The target is a GAF domain-containing protein from Gammaproteobacteria.

Target sequence: MPFKQLANHQQDLTAELNAIAQQFGLHSLLIMESTPETMIVFAANQQPIYNAGDAGPKSVQPGCHELYCERVVDTQSPLLVADAAADEEWRGNEDLVKFGLGVYYGLPIMHRGEAIGTVCALNDKAFDFAEGEPSAIERLNQLKLRIEQLL

Starting binder sequence: MSEKLIEFLGLLIYLFKKYGYSDEEIKEAVDFFIEVYKGENKELLEKMLDYFDNGTKEQKSKLYDKNKKNPTFIDLAYIMNKVRYLRDEANQ

Predicted structure:
Amino acid sequence: MPFKQLANHQQDLTAELNAIAQQFGLHSLLIMESTPETMIVFAANQQPIYNAGDAGPKSVQPGCHELYCERVVDTQSPLLVADAAADEEWRGNEDLVKFGLGVYYGLPIMHRGEAIGTVCALNDKAFDFAEGEPSAIERLNQLKLRIEQLL
Amino acid sequence: MSEKLIEFLGLLIYLFKKYGYSDEEIKEAVDFFIEVYKGENKELLEKMLDYFDNGTKEQKSKLYDKNKKNPTFIDLAYIMNKVRYLRDEANQ
């Protein structure tokens, strides 16, 4: 299992998530593992919502809305949601409805041609992921590549 | 009408006016909450109002799991999250 290979790096990766969150003032920075039916938090910055080991059901489970990270994995492409509250597609999203986290940017973690997880940020306030040098997008891409090199 | 609902509607009206919502948009939102309070989802709305500032992660998760198929819950949450967001914006 690819995420087992990352276990020895979890502390270092968590420290980097904390650093990115502090640098940009972002609420949540997560590394997520994808399984057929769930998204699982592998690592999270320090914040009150997400802890390592937490899991959310994917939309293949009855009555469950699509998760942001589910879309990233299924499309194997970046996802930017600037304001989920203004988007009918995302109105029932679990993170939005439960916690008001309606701002999202996520990148797929690729292994042998498949998306096995994500590196992502969630925010409760408007945020420009492309602004700055380095931008949050650039920093998240760097983290994604680092993780992929460890696999 | 409950005290928490009155307080919330006051906050909604203030913030929606501050951020440029029309009188019609404000009236629609207010009327929606009042109609919910009169109907089958009254207890749900009361819990959501109780949790608006003081709900734990576990309380919010349980409420979501129970109600995620209920369109009224989704619409209430949408408006309440928007009000919370605008309040945070106003306090910066």

All structures and binding effects described here are computed predictions, not laboratory measurements.

## Step 1: Positions 57, 64, 77 and 88

The starting binder is the first template, meaning the best design so far. How does it respond to K57R, Y64L, A77M and D88N?

Result: The variant is predicted to bind more weakly and is dropped. It has no reliable placement, so its contacts are unknown. In the template, Lys57 in helix 4 forms a salt bridge with target Asp54, hydrogen-bonds to the Ile49 backbone and rests against Ile49 and Phe99.

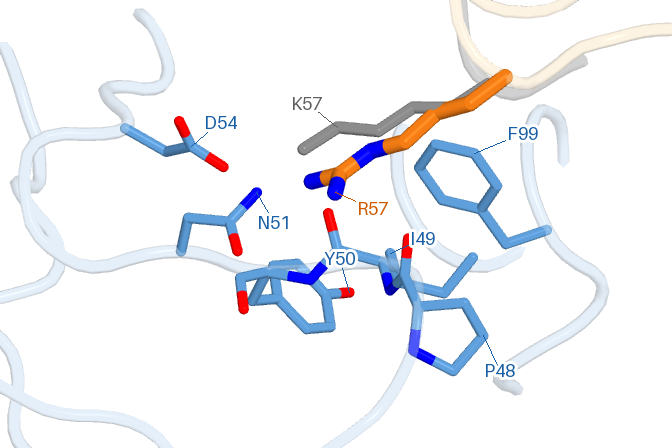
K57R near target Ile49, Asp54 and Phe99, overlaid on the template's pose, with the old side chain gray, the new one orange and target residues blue. In every panel, a dashed line is a polar contact in that particular model; the text goes by what most predictions agree on, which may be fewer bonds.

## Step 2: Positions 57, 77 and 88

What about K57R, A77V and D88E?

Result: The predicted effect is negative, and the template stays. The charges are conserved, with an acid still at position 88, which lies near target Asp124 in the template. Arginine may fit Lys57's site poorly, but the uncertain complex cannot confirm this.

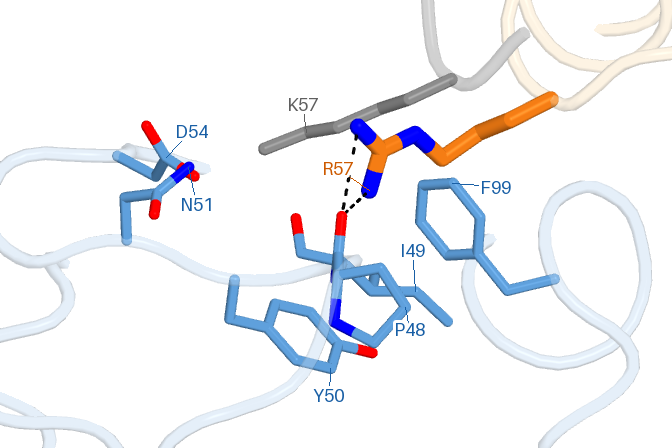
K57R with target Ile49, Asp54 and Phe99.

## Step 3: Positions 57, 64 and 75

How do K57L, Y64H and D75W fare?

Result: They are predicted to be damaging and are discarded. No convincing complex emerges. Leucine and tryptophan cannot recreate the salt bridges to target Asp54 and Arg91, a plausible cost.

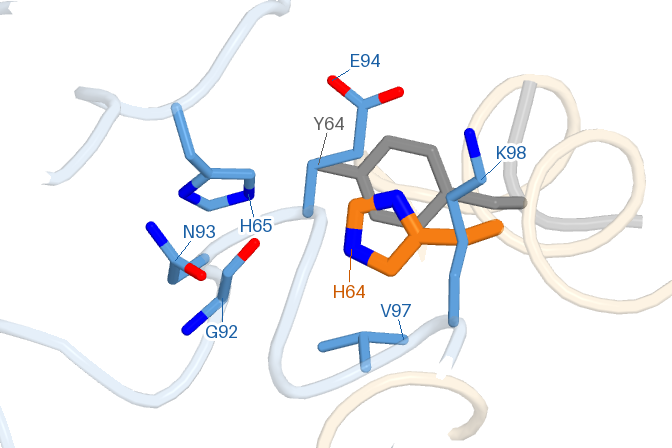
Y64H near target Gly92, Glu94, Val97 and Lys98, overlaid on the template's pose.

## Step 4: Positions 57, 60 and 77

What follows from K57L, K60A and A77W?

Result: Weaker binding is predicted, so the template stands. Two positive charges go, and a bulky ring replaces Ala77, which only grazes target Val97. Crowding is possible, though the placement is too doubtful to tell.

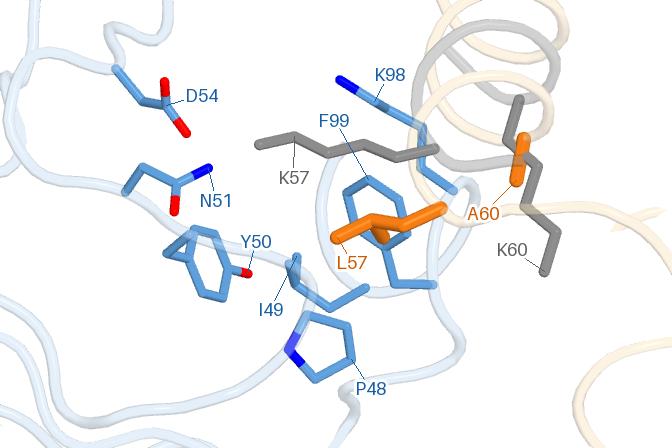
K57L and K60A near target Asp54, Lys98 and Phe99, overlaid on the template's pose.

## Step 5: Positions 64, 73, 75 and 88

What do Y64W, F73E, D75E and D88G do?

Result: This set is predicted to be damaging and is left behind. The model cannot dock it convincingly. The binder's Tyr64 and Phe73 both lie against target Val97, a nonpolar surface that probably suits glutamate poorly.

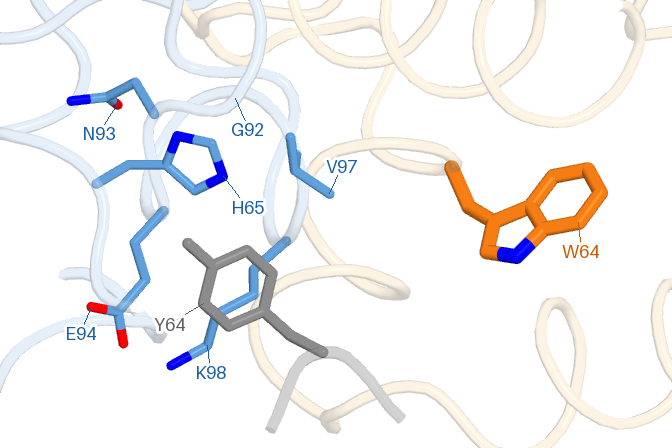
Y64W near target Glu94, Val97 and Lys98, overlaid on the template's pose.

## Step 6: Positions 60, 68, 85 and 92

How does the template take K60E, K68I, Y85H and Q92M?

Result: The predicted effect is negative, and none is kept. In the template, the Lys68 backbone hydrogen-bonds to target His65, while Tyr85 lies against target Asp124 and Lys125. With no dependable new arrangement, the cause stays open.

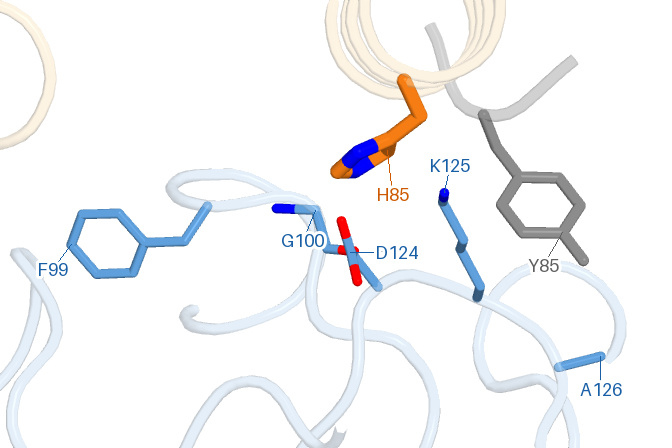
Y85H with target Asp124 and Lys125.

## Step 7: Position 64

What does Y64V do alone?

Result: It is predicted to weaken binding, so Tyr64 stays. The variant's placement is unreliable. Tyrosine in helix 4 spans target Glu94, Val97 and Lys98 and hydrogen-bonds to the Gly92 backbone. Short, branched valine probably lacks the reach for that combination.

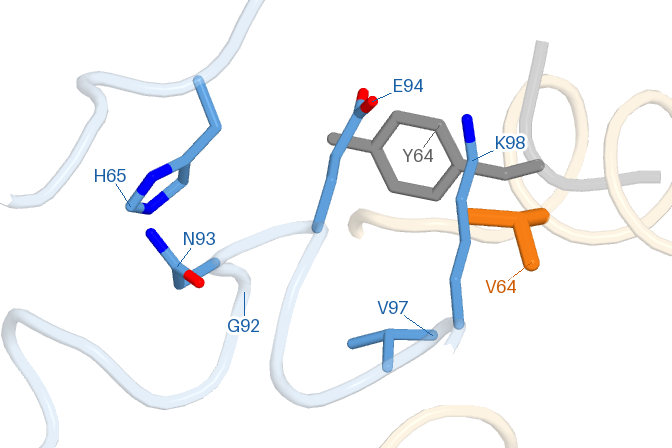
Y64V with target Gly92, Glu94, Val97 and Lys98.

## Step 8: Positions 60, 69 and 74

What comes of K60E, K69Y and I74V?

Result: The trio is predicted to be damaging and is set aside. The template's Lys69 touches target Gly63, and its Ile74 meets target Arg91 and Gly92. Valine may cover less surface, but no trustworthy complex is available to check.

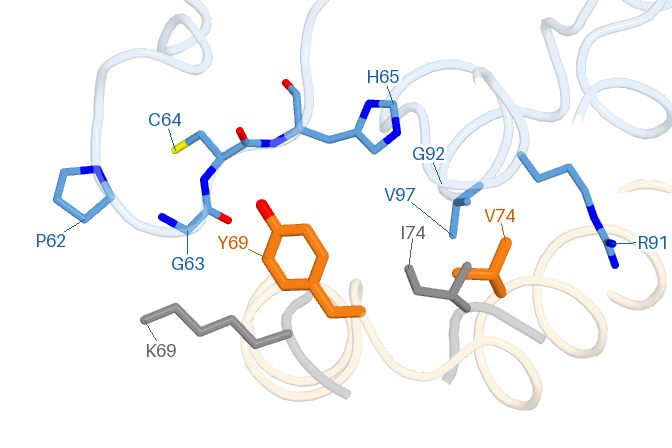
I74V and K69Y with target Gly63, Arg91 and Gly92.

## Step 9: Positions 57, 61 and 74

What happens with K57L, S61N and I74V?

Result: The binder is predicted to bind more weakly, leaving the template unchanged. Its docking is uncertain. Lys57's charge is removed, and asparagine may not reproduce Ser61's hydrogen bond to target Lys98.

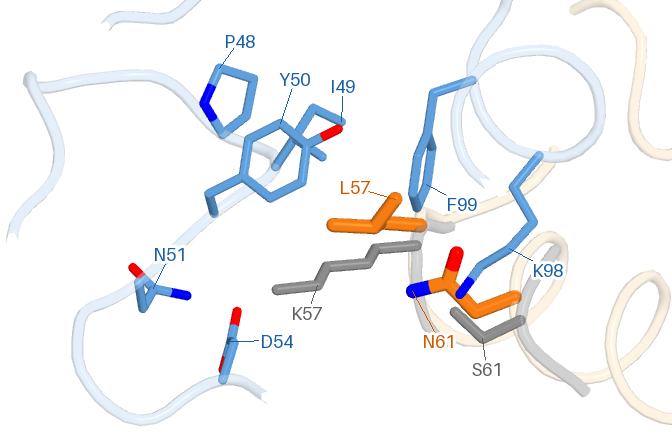
K57L and S61N near target Asp54 and Lys98, overlaid on the template's pose.

## Step 10: Position 60

What does K60I do alone?

Result: It is predicted to bind more tightly and becomes the template. Lys60 in helix 4 only brushes target Lys98 and Phe99, whereas isoleucine settles against Lys98. The gain plausibly comes from covering that lysine's hydrocarbon stem while removing a nearby positive charge.

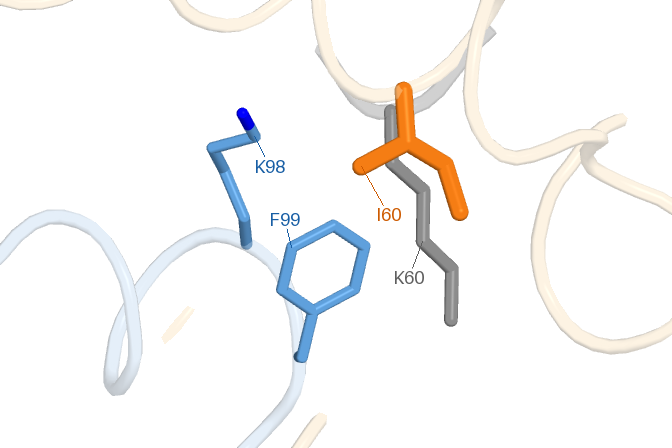
K60I with target Lys98 and Phe99.

## Step 11: Positions 33, 69, 75 and 85

How do F33L, K69H, D75E and Y85R fare?

Result: The predicted effect is positive, and all four enter the template. His69, in a loop, turns a glancing contact with target Gly63 into packing and a backbone hydrogen bond. Glu75 keeps the salt bridge to target Arg91, Arg85 still meets target Asp124 and Lys125, and Leu33 has no lasting target contact. The binder's Tyr78 also gains contacts with target Arg91 and Leu96, so the credit cannot be assigned.

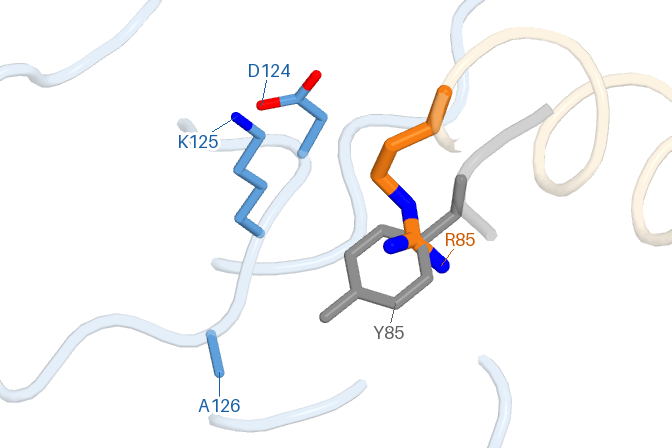
Y85R with target Asp124 and Lys125.

## Step 12: Positions 57, 64 and 68

What about K57R, Y64F and K68Y?

Result: Much weaker binding is predicted, and the template is retained. No credible complex is found. Phenylalanine lacks the hydroxyl for a hydrogen bond to target Gly92, and the other mutations may disturb links to target Asp54 and Gly63. Even similar side chains need not be interchangeable.

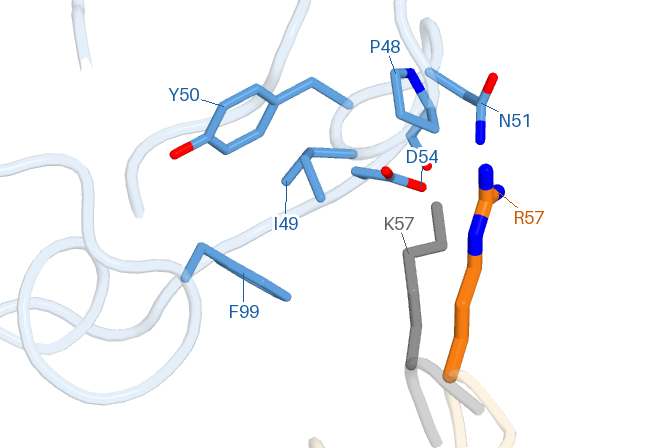
K57R near target Ile49 and Asp54, overlaid on the template's pose.

## Step 13: Positions 75, 78 and 85

What follows from E75D, Y78A and R85Y?

Result: They are predicted to be strongly advantageous, giving a new template. Two restore starting residues: Asp75 maintains the bridge to target Arg91, and Tyr85 lies against target Lys125. Ala78 gives up tyrosine's contacts with target Ala85 and Leu96 and only skims Arg91, while the binder's Ile74 regains target Arg91 and Gly92. These contacts do not readily explain so large a gain.

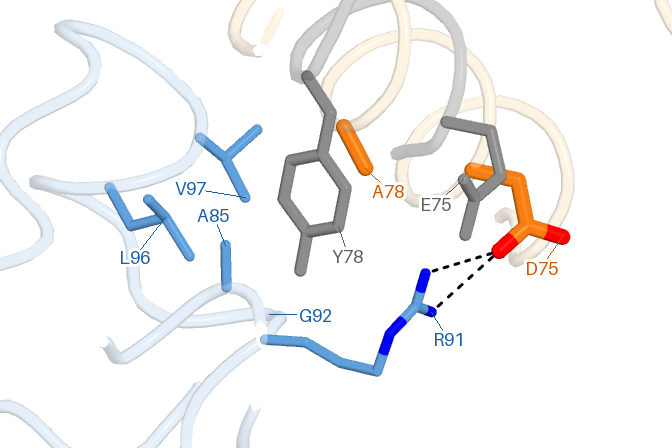
Y78A and E75D with target Ala85, Arg91 and Leu96.

## Step 14: Positions 55, 78 and 88

What do G55P, A78Y and D88E do?

Result: Tighter binding is predicted, and this variant becomes the template. Tyr78 again rests on target Ala85. Neither Pro55 nor Glu88 touches the target consistently, although proline may stiffen its loop. Elsewhere, Ile60 reaches target Phe99 and Tyr85 hydrogen-bonds to that residue's backbone. No single mutation can claim the gain.

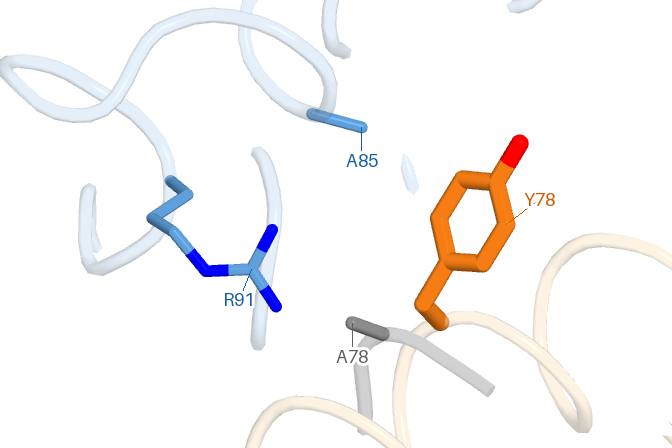
A78Y with target Ala85 and Arg91.

## Step 15: Position 78

What does Y78E do alone?

Result: The predicted effect is strongly negative, so Tyr78 stays. Glutamate trades packing on target Ala85 for a salt bridge with Arg91, already paired with the binder's Asp75. Along helix 5, Ala77 loses target Val97, and Tyr85 loses target Phe99 and Gly100. Since both alanine and tyrosine appear in improved designs, the added charge seems a likelier problem than the missing ring.

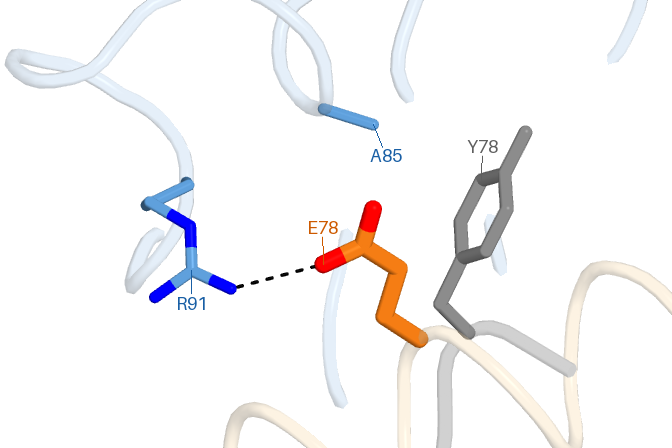
Y78E with target Ala85 and Arg91.

## Step 16: Positions 60, 73, 85 and 89

How do I60L, F73Y, Y85F and E89K fare?

Result: The variant is predicted to bind far more weakly and is dropped. Leu60 and Tyr73 preserve the earlier packing. Phe85, however, loses the hydrogen bond to target Phe99 and the contact with Gly100, and Lys89 forfeits the salt bridge with target Lys125. These losses are likely contributors, though neither is tested alone.

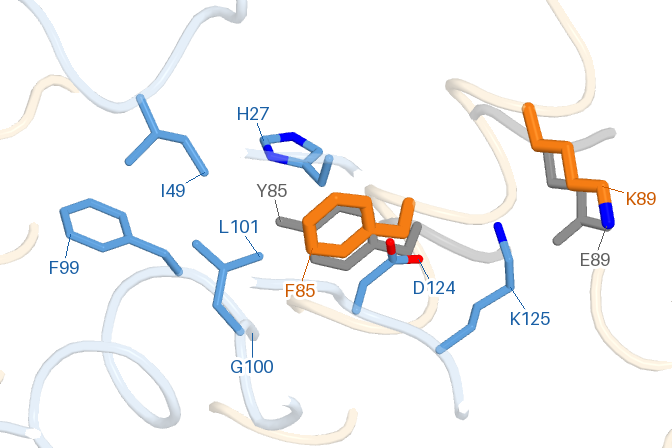
Y85F and E89K with target Phe99, Gly100, Asp124 and Lys125.

## What this target wants

The best design comes from step 14 and carries F33L, G55P, K60I, K69H and D88E. It is predicted to bind much more tightly than the start, with a confidently modelled interface.

Final binder sequence: MSEKLIEFLGLLIYLFKKYGYSDEEIKEAVDFLIEVYKGENKELLEKMLDYFDNPTKEQISKLYDKNKHNPTFIDLAYIMNKVRYLREEANQ

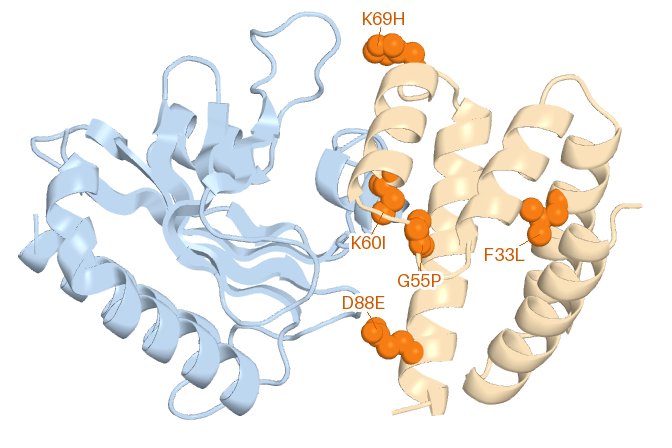
The final complex, with the target pale blue, the binder pale orange and side chains that differ from the start as orange spheres.

The predictions favor nonpolar and aromatic coverage of target Val97, Lys98 and Phe99, supplied by the binder's Ile60, Tyr64, Phe73, Ile74 and Ala77. Single mutations support isoleucine over lysine at 60, tyrosine over valine at 64, and tyrosine over glutamate at 78, beside target Ala85.

Around that patch, the favored design pairs Lys57 with target Asp54, Asp75 with target Arg91, and Glu89 with target Lys125. Ser61 hydrogen-bonds to target Lys98, while Lys68, Asn81 and Tyr85 bond to the target backbone at Gly63, Val97 and Phe99 respectively. His69 also rests on target Gly63.

The predictions argue against valine at 64 and an acid at 78, even one that adds a salt bridge. Replacing Lys57, removing Tyr85's hydroxyl while changing nearby charges, and making position 89 positive also look unfavorable, although that evidence comes only from combined mutations.